# Fitting a minibinder around a lone tryptophan

A single tryptophan, the only one in our target, sits on a loop where two helices of the starting binder rest against it. The target is a DUF4174 domain-containing protein from Cyanophyceae, and the binder has 88 residues.

Target sequence: MLIHPSILLLLLITATGYSIPNQFLDRGSGRLETAPTTNLVMAFNLNSYQWKNRLLLVFAPSENSPDYKRQMQLLKGQEAGFPERDLLLIEVFTEGTSRALGKTLDQADVDSIRKQFNINPQEFQTVLVGKDGKSKRRDQKPVLPEVIFQVIDAMPMRQREMHRGN

Starting binder: MTFEELMNEVLPSDSPEAQEMKRLMRKIVRRIREHPEKYPLEGLDRDTVVEELMMILFDIAEEEGLELSGEFNRRFSEFLERILERLS

Predicted complex (target, then binder):
């Protein structure tokens, strides 16, 4: 969805105190005061990475999945490209030991992550998540790391990071 | 409706965090108004606009010596999304 020109107009008039008639702004619930998404009990919470890291989630039925093994083979030798882009690998298995940043994920975390991304327990999928916490790309087959890096490098925040030496 | 009224409708709380979020949002809007050539937002999709606004937030935080938590950043980006939704 593109930003409507009226947003620029609103930004220009707010410092002068002008009012905009309600018929232009009359929309439903935009409140943030209810916070069901603020979960203090979450043991592993992808929200803690929002605005700090990008995520490459690799979903598979198990570590023995041929697609998972192929994906890991494709990632071999590309490890330096991850920290350069603040990109973290998260491995989510329906059966077996799921991992994030060298830590084991418990089953509640695994189930929560799979539900969040609507991943069938028997499928392989990769999901690239931007720093905004949103899915940027999904692939149901192993993906070349170079393709993932190109998508990241086109992001506005990534381009600014590269210019600032971040 | 003024931008102040919109912010208060989207974020009616007077908590210290809510006050800080509104203060920082005012600075973001002022910076865009003072340097429109530096922040062209017209025609960008909503997710890209949120990214641009978050980058301005991070600039302001750095200038003020503020260290923003991941949870604050997440809630601020939700605040931005709600404002943009009301403007669309």

The structures here are modeled, and every effect on binding is an estimate that no experiment has checked. At each step, a script swaps binder residues in the best design so far, the template.

## Methionine 55 to valine, glutamate 62 to tyrosine

On the binder's third helix, Met55 rests against the target's Pro156, Met157 and Arg160, while Glu62 forms a salt bridge with target Arg164. The pair comes out ahead in the prediction and becomes the template.

Val55 still meets Met157 and Arg160, Tyr62 lies against Arg164, and binder Glu52 gains contact with Pro156. Compact valine may let the helix settle better, though neither swap is isolated.

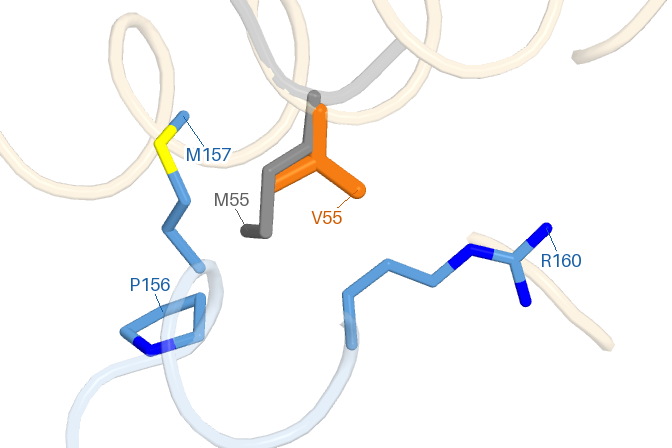
Methionine 55 to valine beside Pro156, Met157 and Arg160, with the old side chain gray, the new one orange and target residues blue. The close-ups each come from a single predicted structure, whose polar contacts are dashed; the text follows the consensus of the predictions, so the two can differ.

## Methionine 21 to isoleucine, valine 55 to methionine, tyrosine 62 to glutamate

Met21, in the second helix, grazes target Leu32; Val55 and Tyr62 hold the contacts just described. In the prediction, this variant comes out behind.

Ile21 has no steady partner, Met55 touches what valine did, and Glu62 fails to recover its salt bridge. Undoing the previous step may be the cost, but Ile21 could contribute.

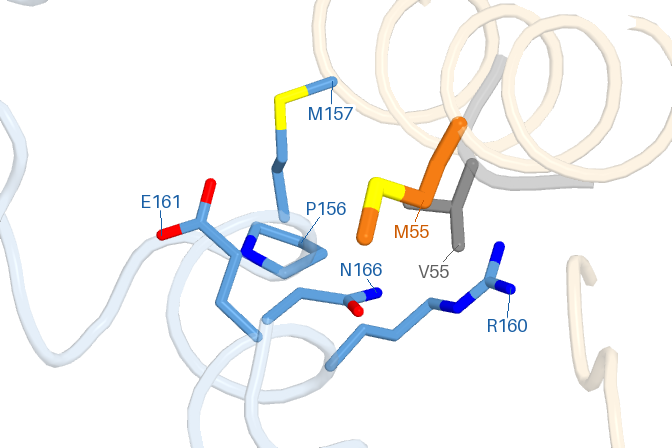
Valine 55 to methionine near target Pro156, Met157 and Arg160.

## Glutamate 20 to tyrosine

Glu20, also in the second helix, makes no lasting contact with the target. The swap comes out ahead in the prediction and is carried forward. Tyr20 makes none either, so contacts do not explain the gain.

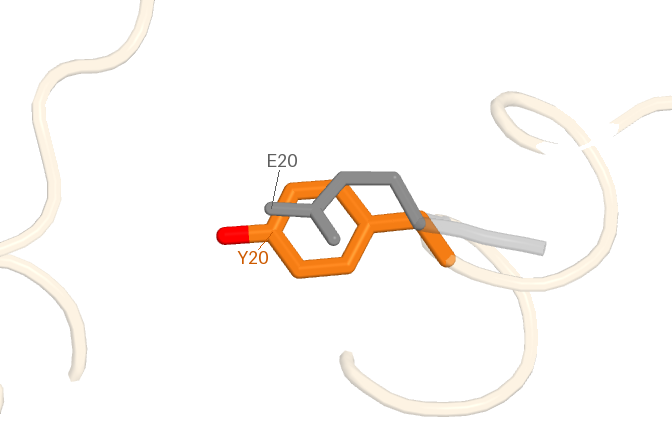
Glutamate 20 to tyrosine, with no target residue close enough to draw.

## Arginine 33 to glutamine, tyrosine 39 to arginine, aspartate 59 to phenylalanine

Arg33 hydrogen-bonds to the backbone of target Leu12, loop residue Tyr39 has no regular partner, and Asp59 pairs with target Arg160 and Arg164. The trio comes out far behind in the prediction.

The binder can no longer be placed reliably. Phenylalanine cannot form aspartate's salt bridges, which is one plausible cause.

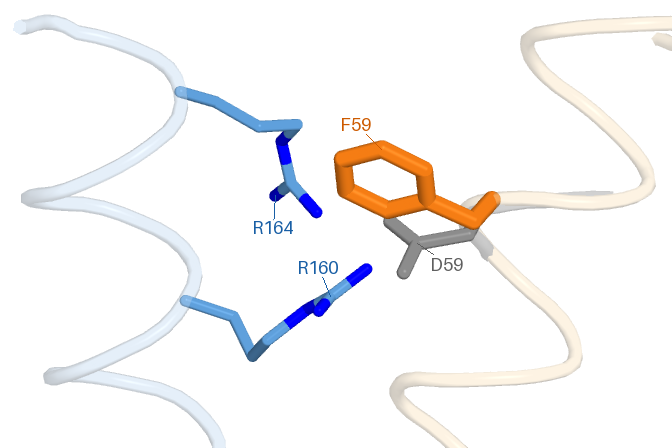
Aspartate 59 to phenylalanine, laid onto the earlier pose beside target Arg160 and Arg164.

## Arginine 33 to threonine, aspartate 45 to valine

Arg33 bonds to target Leu12, and loop residue Asp45 brushes the target's first three residues. The prediction puts this variant far behind, with no dependable pose. Threonine may be too short for arginine's job, or valine may disturb the loop.

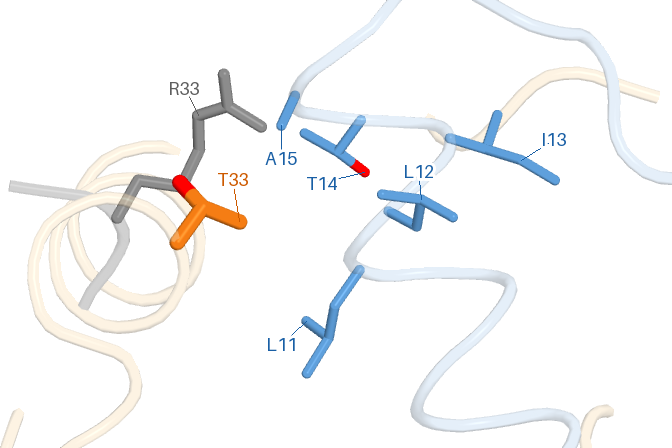
Arginine 33 to threonine near target Leu11 through Ala15.

## Valine 10 to glutamate, arginine 74 to tyrosine, arginine 86 to isoleucine

Val10 skims target Gly30. On the fourth helix, Arg74 leans on target Asn47 and Gln50, and Arg86 bonds to the backbone of target Asp26. Together the swaps come out far behind in the prediction.

Tyr74 keeps arginine's neighbors, but Glu10 and Ile86 lose touch. The binder shifts, and its Glu81 loses a salt bridge to target Lys134, so the damage may spread beyond the swapped positions.

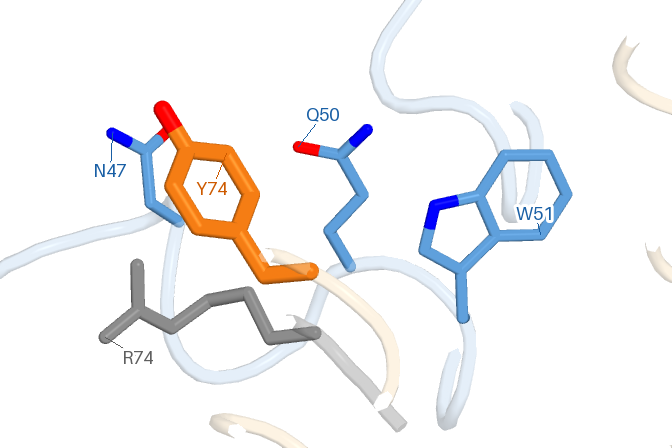
Arginine 74 to tyrosine beside target Asn47, Gln50 and Trp51.

## Glutamate 9 to glutamine, aspartate 59 to serine

Glu9, in the first helix, lightly touches target Arg27, while Asp59 bridges to target Arg160 and Arg164. This pair comes out behind in the prediction.

Gln9 grazes target Arg31, Ser59 holds nothing steadily, and the pose moves. Losing negative charge opposite the arginines is a likely factor.

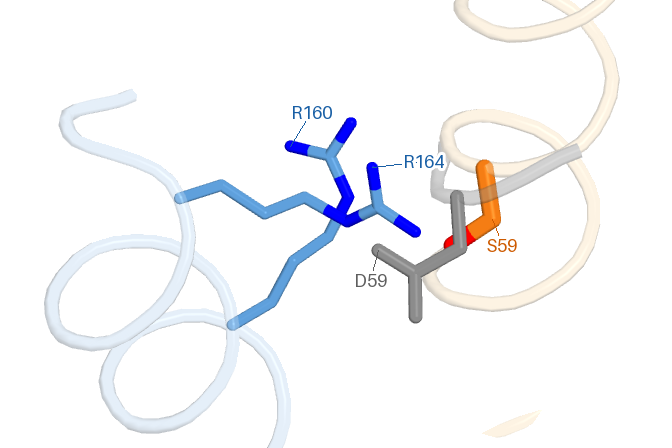
Aspartate 59 to serine opposite target Arg160 and Arg164.

## Arginine 33 to leucine, phenylalanine 79 to tyrosine, glutamate 81 to valine

Arg33 bonds to target Leu12, Phe79 just reaches target Leu32, and Glu81 pairs with target Lys134. The predicted result falls far behind.

Leu33 nestles against target Leu11, Leu12 and Ala15, but Tyr79 and Val81 disengage as the binder shifts. The added hydrophobic contact may not repay the lost salt bridge.

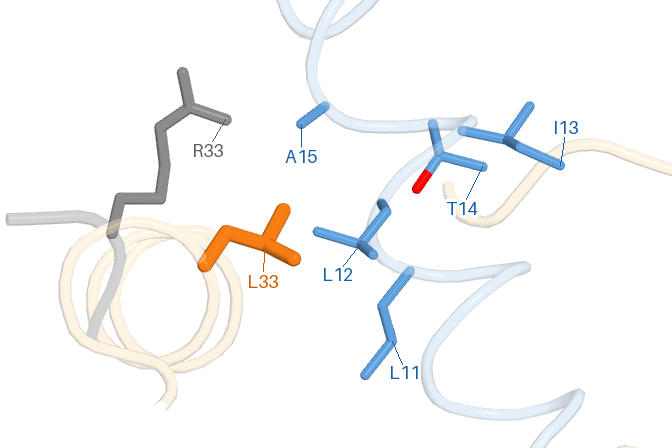
Arginine 33 to leucine beside target Leu11, Leu12 and Ala15.

## Serine 69 to aspartate

Ser69 sits in a loop without a steady target contact. The swap comes out level in the prediction, and the template stays.

Asp69 also finds no partner. Binder Arg33 loses its bond to target Leu12, suggesting that this bond is dispensable.

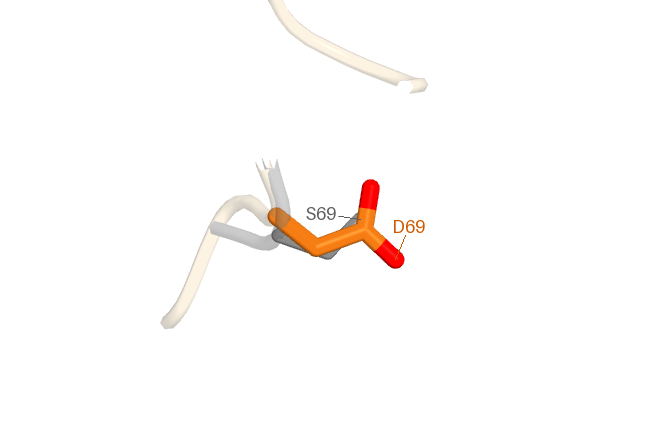
Serine 69 to aspartate, with no target residue near enough to show.

## Arginine 46 to glutamate

Arg46, early in the third helix, shares a backbone hydrogen bond with target Met1 and rests on target Ile3. Reversing its charge comes out behind in the prediction.

Glu46 still meets Ile3, but the pose shifts and the backbone bond disappears. Glutamate can make that bond too, so the loss probably reflects positioning.

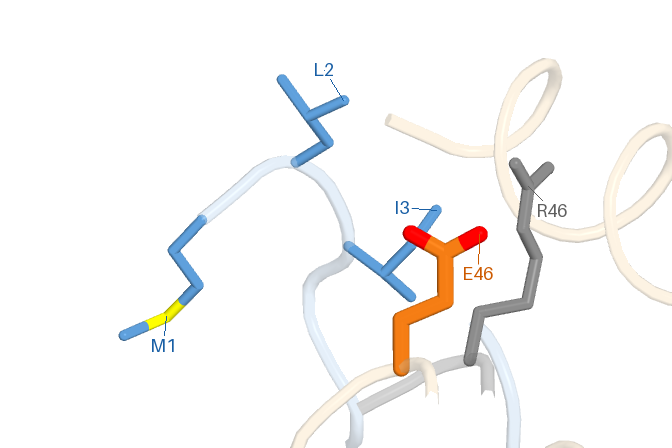
Arginine 46 to glutamate beside target Met1, Leu2 and Ile3.

## Glutamate 51 to isoleucine, serine 77 to asparagine

Binder Glu51 lies against target Pro156 and Met157 and bonds to the Met157 backbone, despite the like charge of target Asp132 nearby. Ser77 touches and hydrogen-bonds to target Trp51, the lone tryptophan. The variant comes out far behind in the prediction.

No trustworthy pose emerges. Isoleucine's side chain cannot hydrogen-bond, and asparagine may crowd the tryptophan.

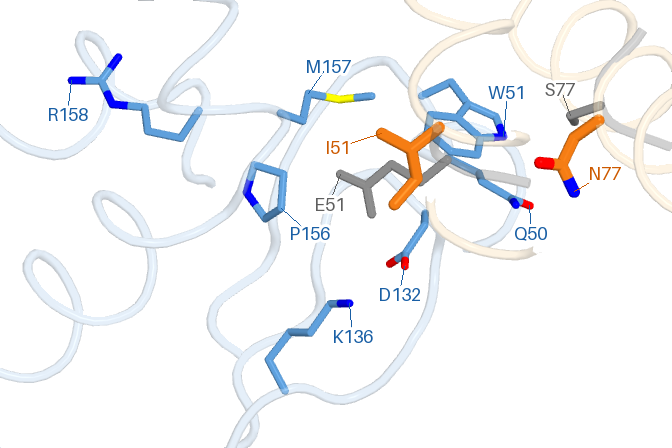
Glutamate 51 to isoleucine and serine 77 to asparagine, near target Trp51, Asp132, Pro156 and Met157.

## Arginine 33 to lysine, arginine 74 to glutamate, arginine 86 to lysine

These arginines contact target Leu12, Asn47 and Gln50, and Asp26, respectively. Replacing them leaves the design far behind in the prediction.

Lys33 preserves its hydrogen bond, whereas Glu74 only skims its neighbors and Lys86 loses the Asp26 bond. That points tentatively to the fourth helix.

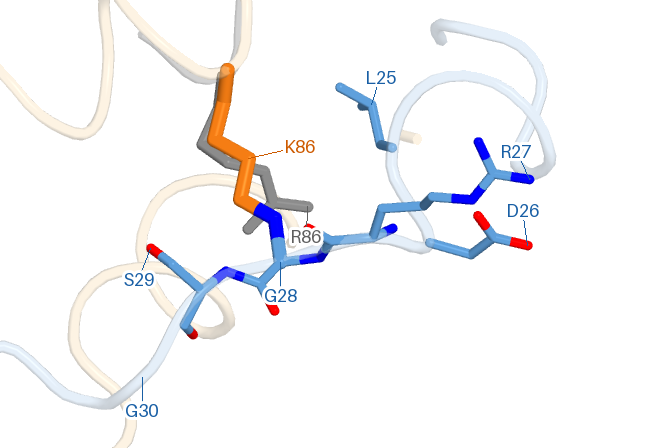
Arginine 86 to lysine along target Leu25 through Gly30.

## Leucine 44 to glutamate, methionine 54 to glutamate, leucine 84 to methionine

Leu44 pairs backbones with target Ile3, Met54 presses against target Trp51, and Leu84 grazes target Ile7. In the prediction these swaps come out far behind, leaving the pose uncertain. Putting charges in place of hydrophobic side chains could upset the fold or the tryptophan's seat.

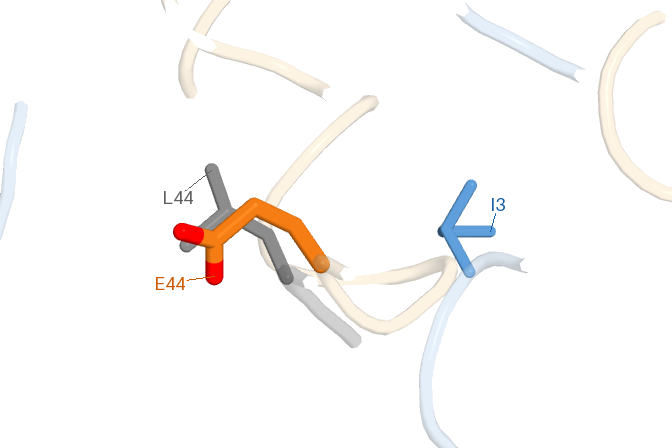
Leucine 44 to glutamate, laid onto the earlier pose beside target Ile3.

## Valine 10 to tyrosine, glycine 43 to isoleucine, valine 49 to tryptophan

Val10 brushes target Gly30, Gly43 brushes target Leu2 and Ile3, and Val49 sits against Ile3. The bulkier set comes out behind in the prediction.

Tyr10 and Ile43 lack steady contacts, and Trp49 merely grazes target His4. The pose shifts and binder Leu44 loses its backbone bond, perhaps because the space around Ile3 is tight.

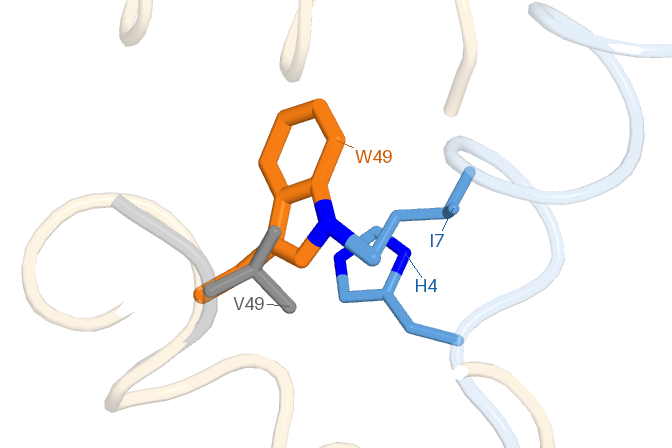
Valine 49 to tryptophan near target His4 and Ile7, with the old binder laid onto the new pose.

## Glutamate 9 to aspartate, serine 77 to leucine

Glu9 makes slight contact with target Arg27, and Ser77 bonds to target Trp51. The outcome lies far behind in the prediction, without a reliable pose. Like asparagine, leucine may be too large beside the tryptophan, though neither is tested alone.

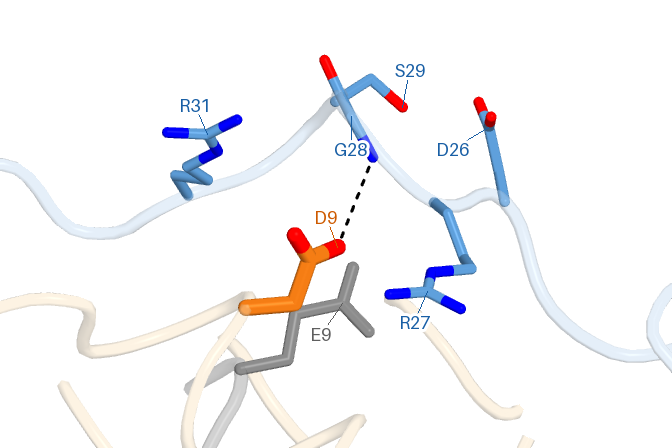
Glutamate 9 to aspartate near target Asp26, Arg27 and Arg31.

## Arginine 46 to glutamate, tyrosine 62 to glutamate, glutamate 67 to aspartate

Arg46 contacts target Met1 and Ile3. In the current template, neither Tyr62 nor loop residue Glu67 has a steady partner. The combination comes out ahead in the prediction and becomes the template.

In a shifted pose, Glu46 keeps the Met1 backbone bond, Glu62 bridges to target Arg160 and Arg164, and Asp67 stays clear. Those bridges may explain the gain, but context matters: Glu46 and Glu62 each appear in earlier variants that fall behind.

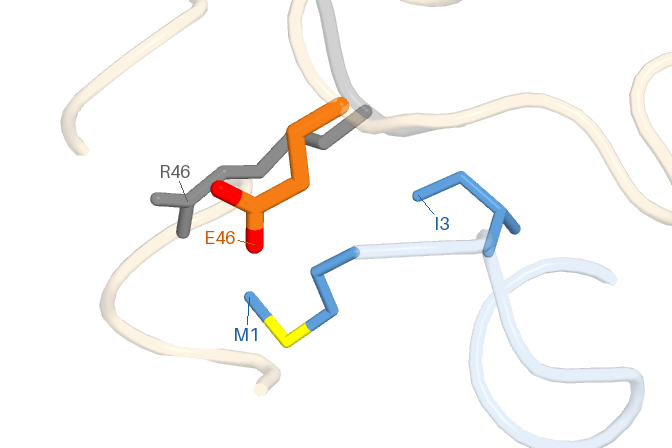
Arginine 46 to glutamate beside target Met1 and Ile3.

## Glutamate 51 to lysine

Binder Glu51 still touches target Pro156 and bonds to the Met157 backbone, close to acidic Asp132. This single swap comes out far behind in the prediction.

The model finds no convincing pose. Lysine might seem a better neighbor for Asp132, but like isoleucine, it cannot accept a hydrogen bond through its side chain, which probably matters more.

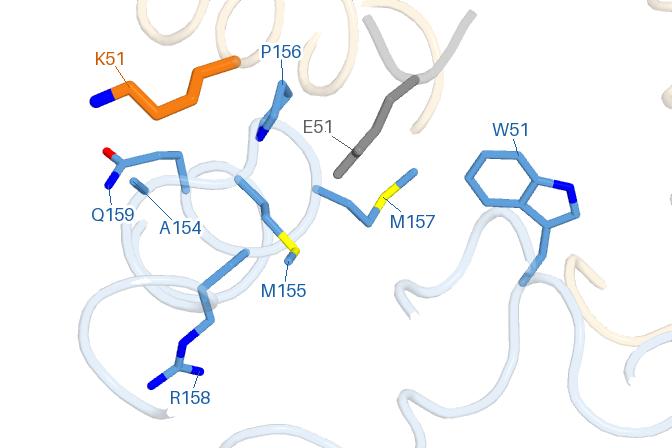
Glutamate 51 to lysine, laid onto the earlier pose near target Trp51, Pro156 and Met157.

## What this target wants

The best design carries Tyr20, Glu46, Val55 and Asp67, with position 62 back at glutamate. It comes out far ahead of the start in the prediction, with a confidently modeled interface.

Final binder: MTFEELMNEVLPSDSPEAQYMKRLMRKIVRRIREHPEKYPLEGLDEDTVVEELMVILFDIAEEEGLDLSGEFNRRFSEFLERILERLS

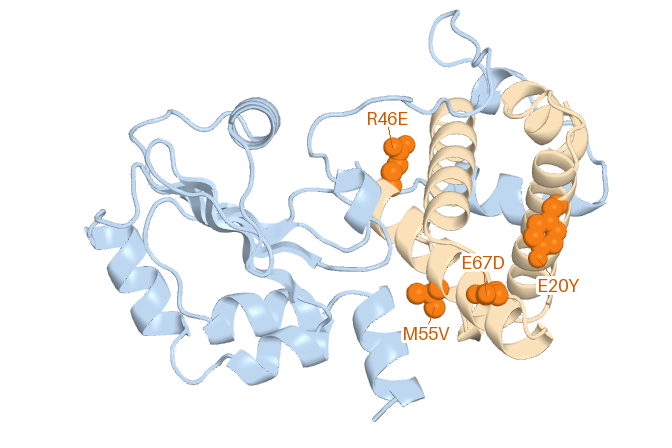
The final complex, with the target pale blue, the binder pale orange and side chains that differ from the start as orange spheres.

The predictions favor surrounding target Trp51 with the binder's hydrophobic Met54, polar Asn73 and small, hydrogen-bonding Ser77. Against the target's stretch from Pro156 to Arg160, they favor compact Val55, aromatic Phe58 and, with the clearest evidence, glutamate at binder position 51.

Acidic binder residues suit the target's basic patches: Asp59 and Glu62 face Arg160 and Arg164, while Asp47 and Glu81 pair with Lys134. Backbone bonds from binder positions 44 and 46 hold the target's N-terminus, with modest Val49 against its Ile3.

The predictions argue against lysine at binder position 51. More tentatively, since these swaps come in groups, they discourage bulk at 49 or 77, charge at 54, removing the acids at 59 and 81, and replacing the arginines at 33, 74 and 86.